Researcher: The target is an HNH nuclease domain-containing protein: MANWTTENIKAVWEKAEVDKDHASNKYRKDQCGAWIKFDEYGNRYSSYGWEIDHITHVSKGGGDSLSNLRPLQWENNASRSDGRLKAVITSDGNKNVRVG

The starting antibody Fv, with each chain numbered sequentially, is: VH: QVQLVQSGAEVKKPGSSVKVSCKASGYNFPLHPHHWVRQAPGQGLEWMGEILAVFGITDYNQRFKGRVTITADESTSTAYMELSSLRSEDTAVYYCAREPSEDEEDSGIWGQGTLVTVSS VL: DIVMTQTPLSLSVTPGQPASISCRSSQSPSPSDGILELHWYLQKPGQSPQLLIYELSNRASGVPDRFSGSGSGTDFTLKISRVEAEDVGVYYCMQEGNDENTFGQGTKLEIK

This is the structural model for those sequences.
């Protein structure tokens, strides 16, 4: 697993969807609509935990450039083998819920 | 092993400044907001401000009207709080605390507190 | 600007009995339907404050399940289903908002 620098983590976080009702340095949404909390980076104990995902998987030649990285809530990240992203977690109001 | 360790007690004269340090260990310090909170003798908790080092963002309680300055040194994982133009009413225990997080062992972390006594 | 008002300010409880502490904000701590950042802390005699409940209802690490938090709008409650001797101390609610963070004035819990 790559050791991302704090600058990498910040840059990837800034790609996440901003929600106008929350401070963008605290909460954002991943591509699946799940809430992620900045300071829960790498925390699989938290429902707001998130990780850095390679859009093009490393096994298929994907690199570490910012354009190939995205922030994902950790269950959404874990559910993606090297296939297409399938939402497992999304939001309902102010909490994360399981899609299916 | 996750902890916040603050600098030692200080005795100050009115009109001077104090700078309290708060050294973090066991986690990625710049990614977590850190708060400063004080407690005057026999009184409740008073929020002073916060810092999120990786973003270079600080936020302050307006009641201090620019007397408080919060900084961080990422290389030493240390937050600092400086309170200027000290008055006797600033006599308090000063705490640093990490933002609450959902963690199996370390969801809420506070420093041990630093007593600052302001007397003539 | 946001004031957090706790009631009661002092509470004396027989061991084994329930306790309830109320915290009321002068305005909603979170802007409209957002994530609610309301926390509860306990300060035991001679100690630093410790986190009990974060984000309204989540128990912090190591906090017994006899502690629970709830609420909505501007009214929030900490409940202790069975008070024990180790629960003595001062309880604080705290809100985090867009512009400022605020503690309640505290509730002292004693064993009678």
């Amino acid at each position: 697993m790559a050791n991302w620098t704090t600058e990498n983590i910040k840059a990837v976080w800034e790609k996440a969807e901003v929600d106008k009702d929350h401070a963008s340095n605290k909460y954002r949404k991943d591509q699946c609509g799940a809430w992620i909390k900045f300071d829960e980076y790498g925390n699989r104990y938290s429902s707001y935990g998130w990780e850095i995902d390679h859009i093009t998987h490393v096994s298929k030649g994907g690199g570490d450039s910012l354009s190939n990285l995205r922030p994902l809530q950790w269950e959404n990240n874990a559910s993606r083998s090297d296939g297409r992203l399938k939402a497992v977690i999304t939001s309902d109001g102010n909490k994360n819920v399981r899609v299916g | 092993q996750v902890q916040l360790v603050q600098s030692g007690a200080e005795v100050k004269k009115p009109g001077s400044s104090v700078k309290v340090s708060c050294k973090a260990s066991g986690y990625n310090f710049p990614l977590h907001p850190h708060h400063w909170v004080r407690q005057a003798p026999g009184q409740g908790l008073e929020w002073m401000g916060e810092i999120l080092a990786v973003f270079g963002i600080t936020d302050y309680n307006q009641r201090f009207k620019g007397r408080v300055t919060i900084t961080a040194d990422e290389s030493t994982s240390t937050a600092y709080m400086e309170l200027s133009s000290l008055r006797s009413e600033d006599t308090a225990v000063y705490y640093c605390a990490r933002e609450p997080s959902e963690d199996e062992e370390d969801s809420g972390i506070w420093g041990q507190g630093t007593l600052v006594t302001v007397s003539s | 600007d946001i004031v957090m008002t706790q009631t009661p300010l002092s509470l004396s409880v027989t061991p084994g009995q329930p306790a309830s502490i109320s915290c009321r904000s002068s305005q909603s701590p979170s802007p409209s339907d957002g994530i609610l950042e309301l926390h509860w802390y306990l300060q035991k005699p001679g100690q630093s404050p410790q986190l009990l409940i974060y984000e309204l209802s989540n128990r912090a690490s190591g906090v017994p399940d006899r502690f629970s938090g709830s609420g909505s709008g501007t009214d929030f409650t900490l409940k202790i289903s069975r008070v024990e001797a180790e629960d003595v101390g001062v309880y604080y609610c705290m809100q985090e908002g867009n512009d400022e963070n605020t503690f309640g004035q505290g509730t002292k819990l004693e064993i009678k």

Modeller: All structures and binding outcomes here are computed predictions, not measurements.

Researcher: Is light Pro31→Ser an improvement or a regression over the starting sequence?

Modeller: A predicted regression. Proline in CDR-L1 rests against target Asp21, whereas serine finds no lasting contact. The start remains the parent sequence.

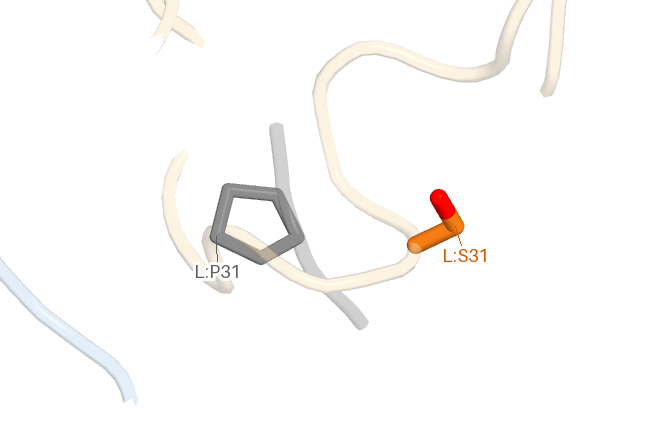
Light Pro31→Ser is overlaid on the new pose, with the old side chain gray and the new one orange; target residues, blue in close-ups, are too distant to appear here. Here and below, any dashes link polar atoms that lie close in one sampled model; a bond that most other predictions lack is treated as absent in the text.

Researcher: Does heavy Glu99→Thr with light Glu37→Asp make a better binder?

Modeller: No, it is predicted to make a worse one. Heavy Thr99 in CDR-H3 turns a marginal contact with target Asp39 into a hydrogen bond. The shorter light Asp37 still hydrogen-bonds to target Tyr27 but stops packing against it, and its salt bridge moves from target Lys26 to Lys37. Either mutation could be responsible.

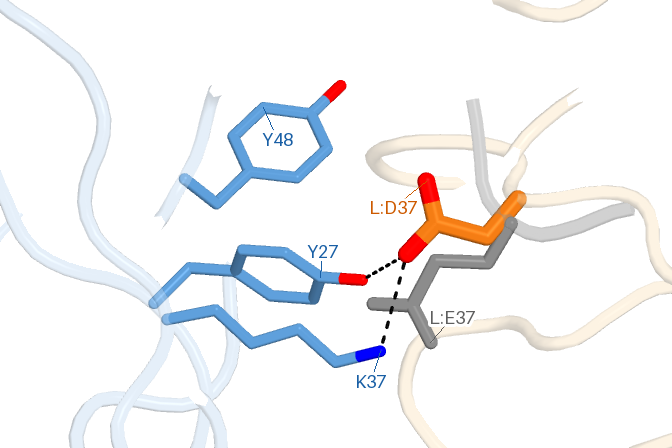
Light Glu37→Asp is overlaid on the new pose beside target Tyr27, Lys37 and Tyr48.

Researcher: Which way does binding move with heavy Phe55→Gly?

Modeller: Sharply downward, in the prediction. This CDR-H2 ring lies against target Lys10, Asn25 and Phe38, and with glycine the antibody cannot be placed reliably. Losing that nonpolar surface probably removes an anchor.

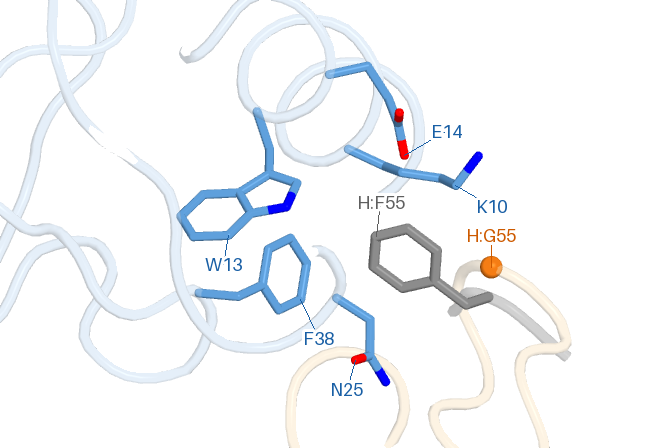
Heavy Phe55→Gly is shown with target Lys10, Trp13, Glu14, Asn25 and Phe38.

Researcher: Would heavy Ser101→Leu with light Ile35→Phe be an upgrade?

Modeller: Yes, a large predicted upgrade. Heavy Ser101 only grazes target Glu40, while leucine packs against Asp39. Light Phe35 keeps isoleucine's contacts with target Tyr27, Trp35 and Asn94, loses Tyr48, and replaces a backbone hydrogen bond to His22 with packing. The trial cannot separate the mutations, and both enter the parent sequence.

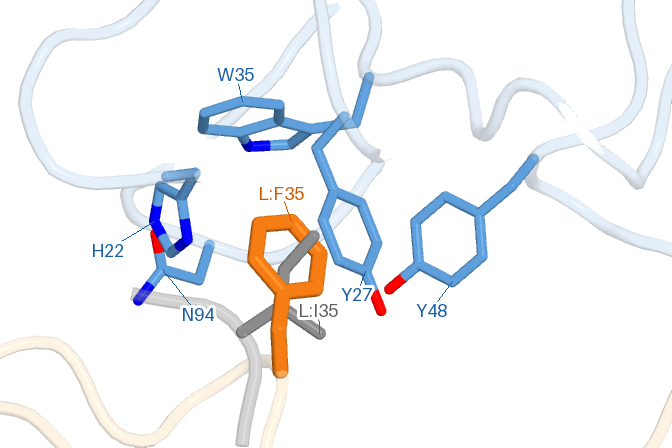
Light Ile35→Phe is shown with target His22, Tyr27, Trp35, Tyr48 and Asn94.

Researcher: What follows from heavy Leu52→Arg with light Phe35→Asn?

Modeller: Decline, predicted to be steep. Light Asn35 gives up the ring's contacts with the target's aromatic patch. Where heavy Leu52 lies against target Asn25, arginine bonds to that backbone and pairs with Asp39, but also approaches the positive Lys26. The pose shifts, and heavy Glu102 loses its backbone hydrogen bonds.

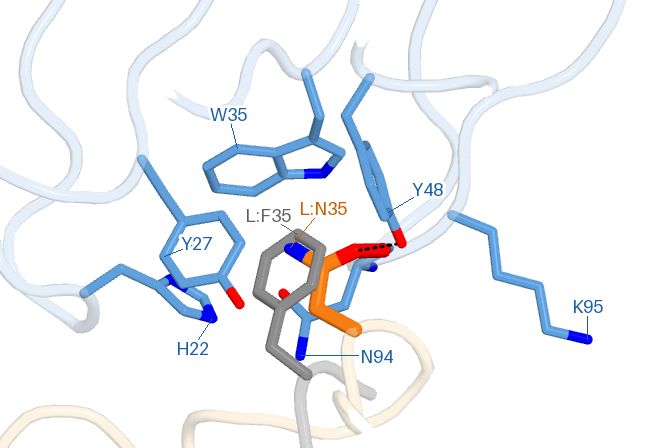
Light Phe35→Asn is shown with target His22, Tyr27, Trp35, Tyr48 and Asn94.

Researcher: Should heavy Phe55→Ile with heavy Ile57→Leu bind worse than the parent sequence?

Modeller: Yes, it is expected to bind far worse. Both original residues touch target Asn25, and the ring also reaches Lys10 and Phe38. The variant has no dependable pose, so its contacts cannot be read, though isoleucine may be a poor substitute for a broad ring.

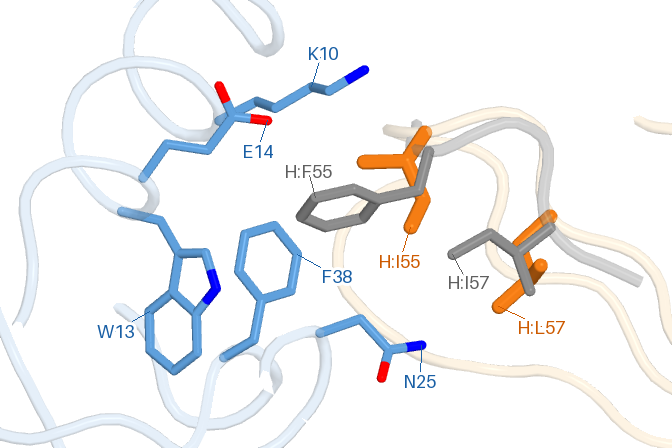
Heavy Phe55→Ile and Ile57→Leu are shown with target Lys10, Trp13, Glu14, Asn25 and Phe38.

Researcher: Is heavy Phe55→Ala with light Phe35→Tyr an improvement or a regression?

Modeller: A large predicted regression, again without a trustworthy pose. Alanine removes the ring beside target Phe38, while tyrosine adds a hydroxyl at the aromatic patch. The glycine trial casts suspicion on alanine, but tyrosine's own effect is unknown.

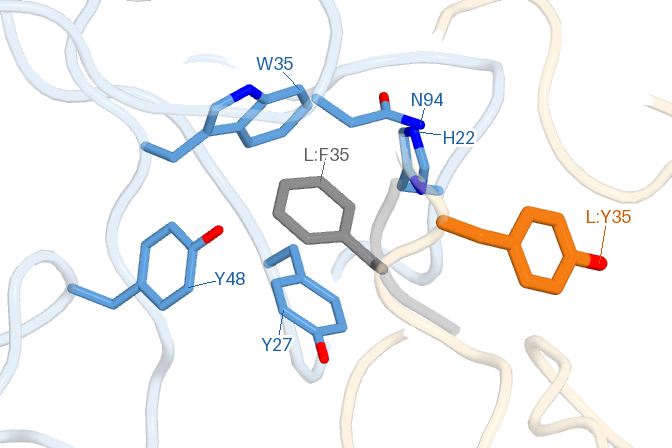
Light Phe35→Tyr is shown with target His22, Tyr27, Trp35, Tyr48 and Asn94.

Researcher: Do heavy Val54→Thr and heavy Glu102→Leu make a better binder?

Modeller: No, a worse one, as modelled. Heavy Thr54 keeps target Lys10 and Phe38 but loses Thr6. Heavy Leu102 retains the backbone hydrogen bond to target Asn43 but loses those to Glu40 and Ser46. Its nonpolar side chain may suit that polar loop poorly, although either mutation could carry the cost.

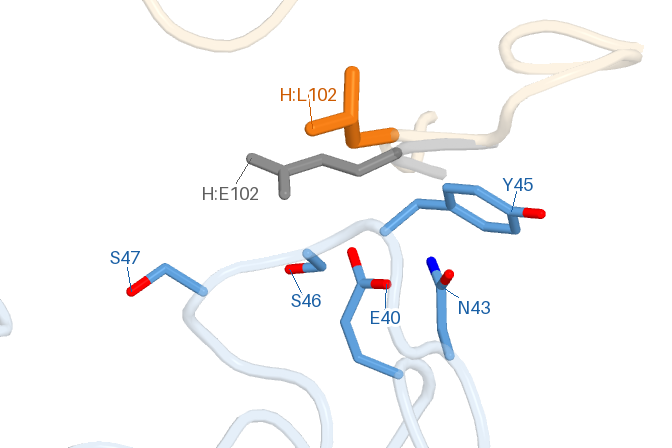
Heavy Glu102→Leu is shown with target Glu40, Asn43, Tyr45, Ser46 and Ser47.

Researcher: In which direction do light Gly34→Leu and light Glu37→Tyr take binding?

Modeller: Downward, by prediction. Light Leu34 reaches target His22, Trp35 and Asn94, where glycine only brushes Asn94. Light Tyr37 bonds to target His22 but gives up glutamate's hydrogen bond to Tyr27 and salt bridge to Lys37. Those losses may outweigh the added packing.

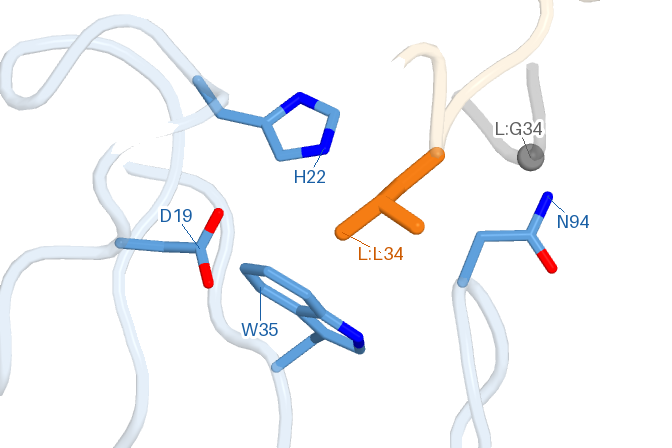
Light Gly34→Leu is shown with target Asp19, His22, Trp35 and Asn94.

Researcher: Suppose someone swaps in heavy Pro33→His. Is that an upgrade?

Modeller: Yes, a predicted upgrade, and it joins the parent sequence. Proline in CDR-H1 simply rests against target Asp39. Histidine hydrogen-bonds to it through both side chain and backbone, and also packs against target Asn25 and Lys26. Proline cannot donate hydrogen bonds, so offering donors to this acid plausibly explains the gain. Heavy Glu50 also picks up a salt bridge with target Lys26.

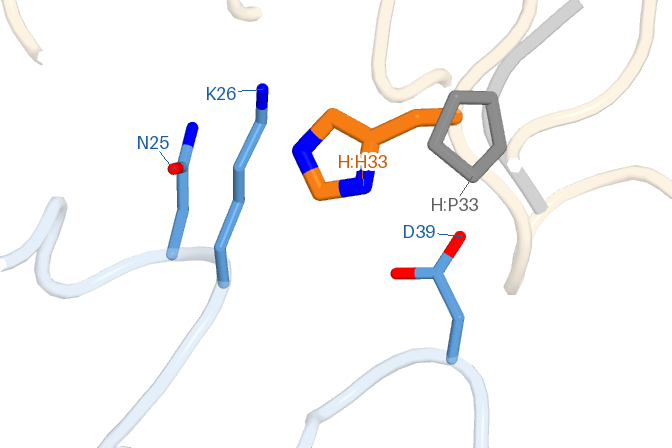
Heavy Pro33→His is shown with target Asn25, Lys26 and Asp39.

Researcher: What is the verdict on light Phe35→Ile with light Asn98→Lys?

Modeller: Improvement, as computed. In this parent sequence, light Phe35 only skims target Asn94, while isoleucine nestles against His22, Tyr27, Trp35, Tyr48 and Asn94. In CDR-L3, light Lys98 trades asparagine's bond to the target Ala23 backbone for one to the Lys20 backbone, and lies along Asp21 and His22. Both mutations are carried forward.

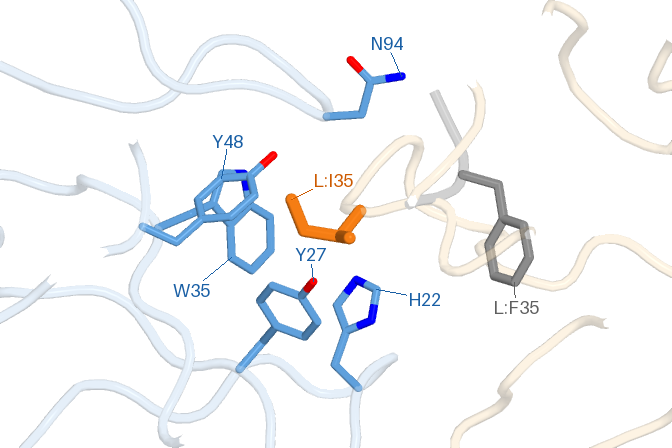
Light Phe35→Ile is overlaid on the new pose beside target His22, Tyr27, Trp35, Tyr48 and Asn94.

Researcher: Should light Gly34→Ala with light Glu37→Leu bind worse than that parent sequence?

Modeller: No, about the same is expected, so neither is kept. Alanine packs against target Asp21 and His22, where glycine makes only glancing contacts. Light Glu37 now merely packs against target Tyr27, which leucine also does while reaching His22. Hydrogen bonds lost by light Ser32 and Asp33 may offset the gains.

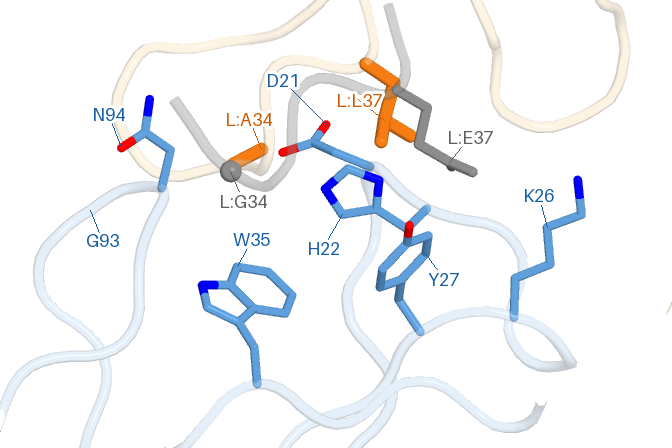
Light Gly34→Ala and Glu37→Leu are shown with target Asp21, His22, Tyr27, Trp35 and Asn94.

Researcher: Does light Glu55→Gln move binding up or down?

Modeller: Neither way, in the prediction, and the parent sequence stands. This CDR-L2 residue keeps its hydrogen bond to target Tyr27 and loses its salt bridge to Lys37, suggesting that its charge is dispensable.

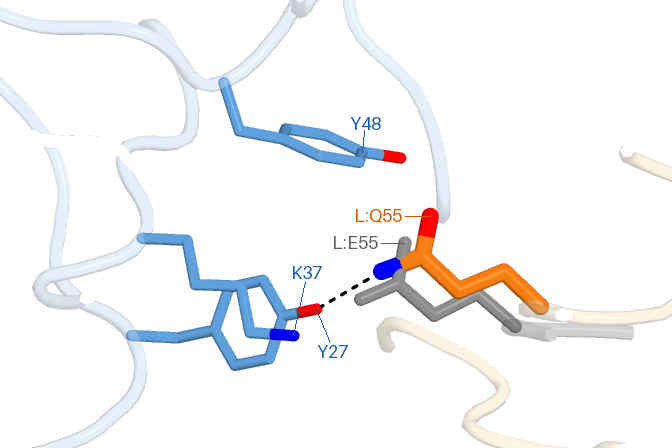
Light Glu55→Gln is shown with target Tyr27, Lys37 and Tyr48.

Researcher: Would heavy Phe55→Leu with light Gly34→Asp be an upgrade?

Modeller: No, a modelled downgrade. Leucine holds target Lys10 and Asn25 but loses the ring's contacts with Glu14 and Phe38. Aspartate replaces a scarcely engaged glycine with a negative charge near target Asp21. Reduced packing and repulsion could both contribute.

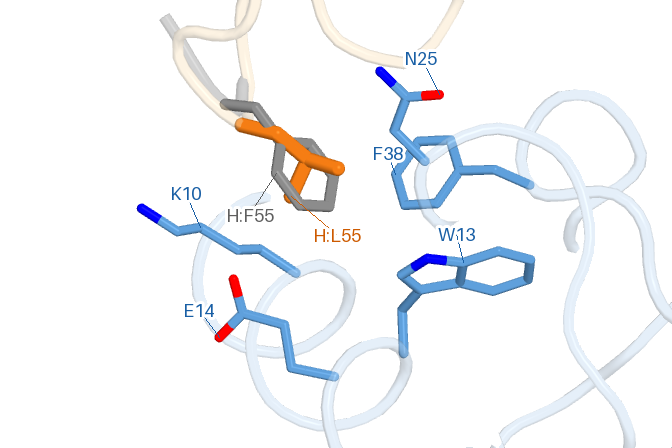
Heavy Phe55→Leu is shown with target Lys10, Trp13, Glu14, Asn25 and Phe38.

Researcher: What effect does light Ile35→Phe have alone?

Modeller: None, as predicted, so isoleucine stays. Phenylalanine gives up the aromatic patch and just grazes target Asn94, so the contacts do not explain the tie. The result suggests that light Lys98 accounts for the gain in its paired trial and, less directly, that heavy Leu101 does in its own.

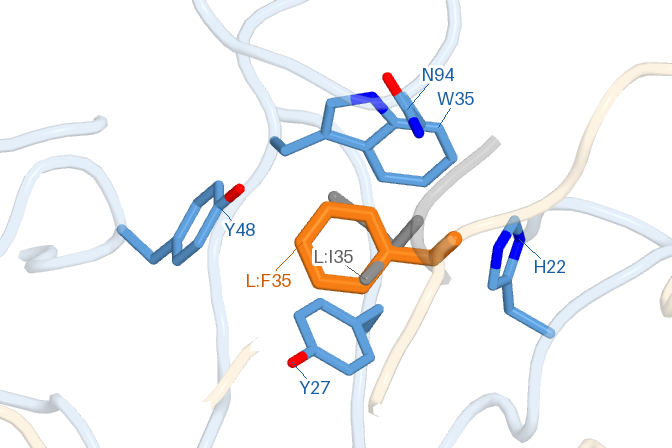
Light Ile35→Phe is shown with target His22, Tyr27, Trp35, Tyr48 and Asn94.

Researcher: Should we expect weaker binding from light Ser32→Ala with light Leu36→Val?

Modeller: No, predicted binding is about level, and neither is adopted. Alanine loses serine's hydrogen bonds to target Lys20 and Asp21, which therefore seem to add little. Either residue at light 36 hardly reaches target Asn94.

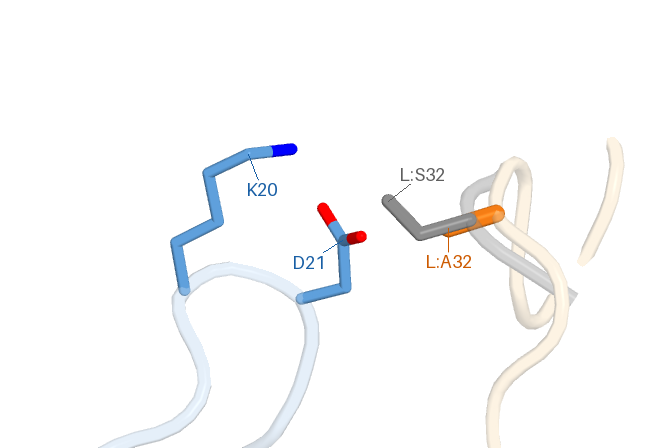
Light Ser32→Ala is shown with target Lys20 and Asp21.

Researcher: Is light Glu37→Arg with light Leu56→Met an improvement or a regression?

Modeller: Neither; it is modelled on par, leaving the parent sequence unchanged. Arginine keeps the packing against target Tyr27 and bonds to His22 and the Asn94 backbone, while heavy Pro100 loses its backbone bond to target Lys37. Light 56 has no persistent contact either way.

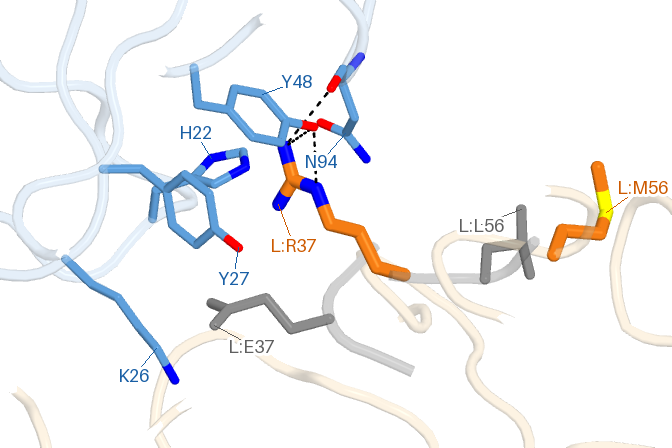
Light Glu37→Arg and Leu56→Met are shown with target His22, Lys26, Tyr27, Tyr48 and Asn94.

Researcher: Does light Ile35→His with light Glu55→Tyr make a better binder?

Modeller: No, it is predicted to be no different, and neither is retained. Histidine keeps target Tyr48 and Asn94 but loses His22, Tyr27 and Trp35. Tyrosine exchanges glutamate's bond to target Tyr27 and its salt bridge for hydrogen bonds to Lys37 and Glu40, plus packing against Lys37 and Tyr48. The changes may cancel.

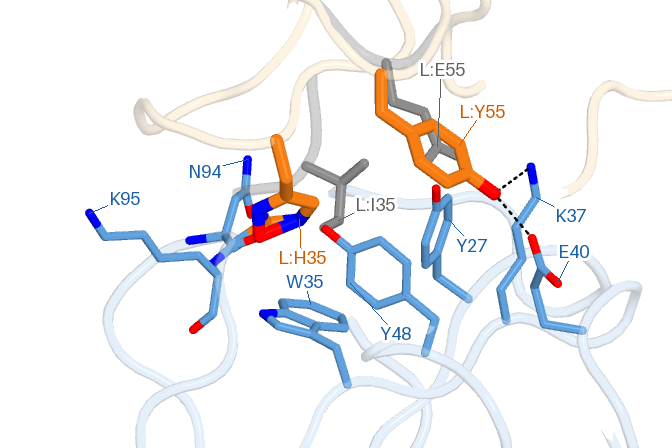
Light Ile35→His and Glu55→Tyr are overlaid on the new pose beside target Tyr27, Trp35, Lys37, Glu40, Tyr48 and Asn94.

Researcher: Which design is best overall?

Modeller: The one carrying heavy Pro33→His, heavy Ser101→Leu and light Asn98→Lys, with light 35 back at isoleucine. Its interface is modelled with confidence, and it is predicted to bind far better than the start: VH: QVQLVQSGAEVKKPGSSVKVSCKASGYNFPLHHHHWVRQAPGQGLEWMGEILAVFGITDYNQRFKGRVTITADESTSTAYMELSSLRSEDTAVYYCAREPLEDEEDSGIWGQGTLVTVSS VL: DIVMTQTPLSLSVTPGQPASISCRSSQSPSPSDGILELHWYLQKPGQSPQLLIYELSNRASGVPDRFSGSGSGTDFTLKISRVEAEDVGVYYCMQEGKDENTFGQGTKLEIK

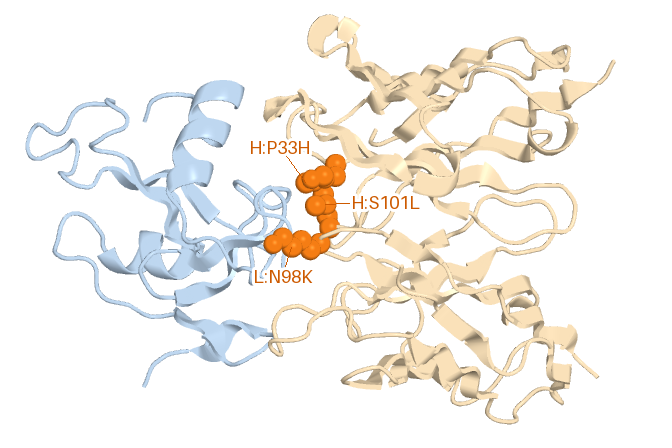
The whole final complex shows the target in pale blue and the binder in pale orange, with side chains that differ from the start as orange spheres.

Researcher: What does this target want from a binder?

Modeller: The predictions favor phenylalanine at heavy 55 against target Lys10 and Phe38, and a hydrogen-bonding histidine at heavy 33 facing target Asp39. They also favor proline at light 31 and, on less direct evidence, lysine at light 98, both beside target Asp21. Heavy Leu101, Val54 and Glu102 look worth keeping, though their support comes from paired mutations.

Acidic heavy Glu50, heavy Glu99 and light Glu96 meet target Lys26 in the best design. Light 35 faces the aromatic patch around target Tyr27 and Trp35 and accepts isoleucine or phenylalanine. Light 32 and 55 tolerate change, while paired trials at light 37 give mixed results.

The predictions argue most strongly against removing the ring at heavy 55, since every variant lacking it fares worse. More tentatively, they discourage a small polar residue at light 35, an acid beside target Asp21 and a positive charge beside target Lys26.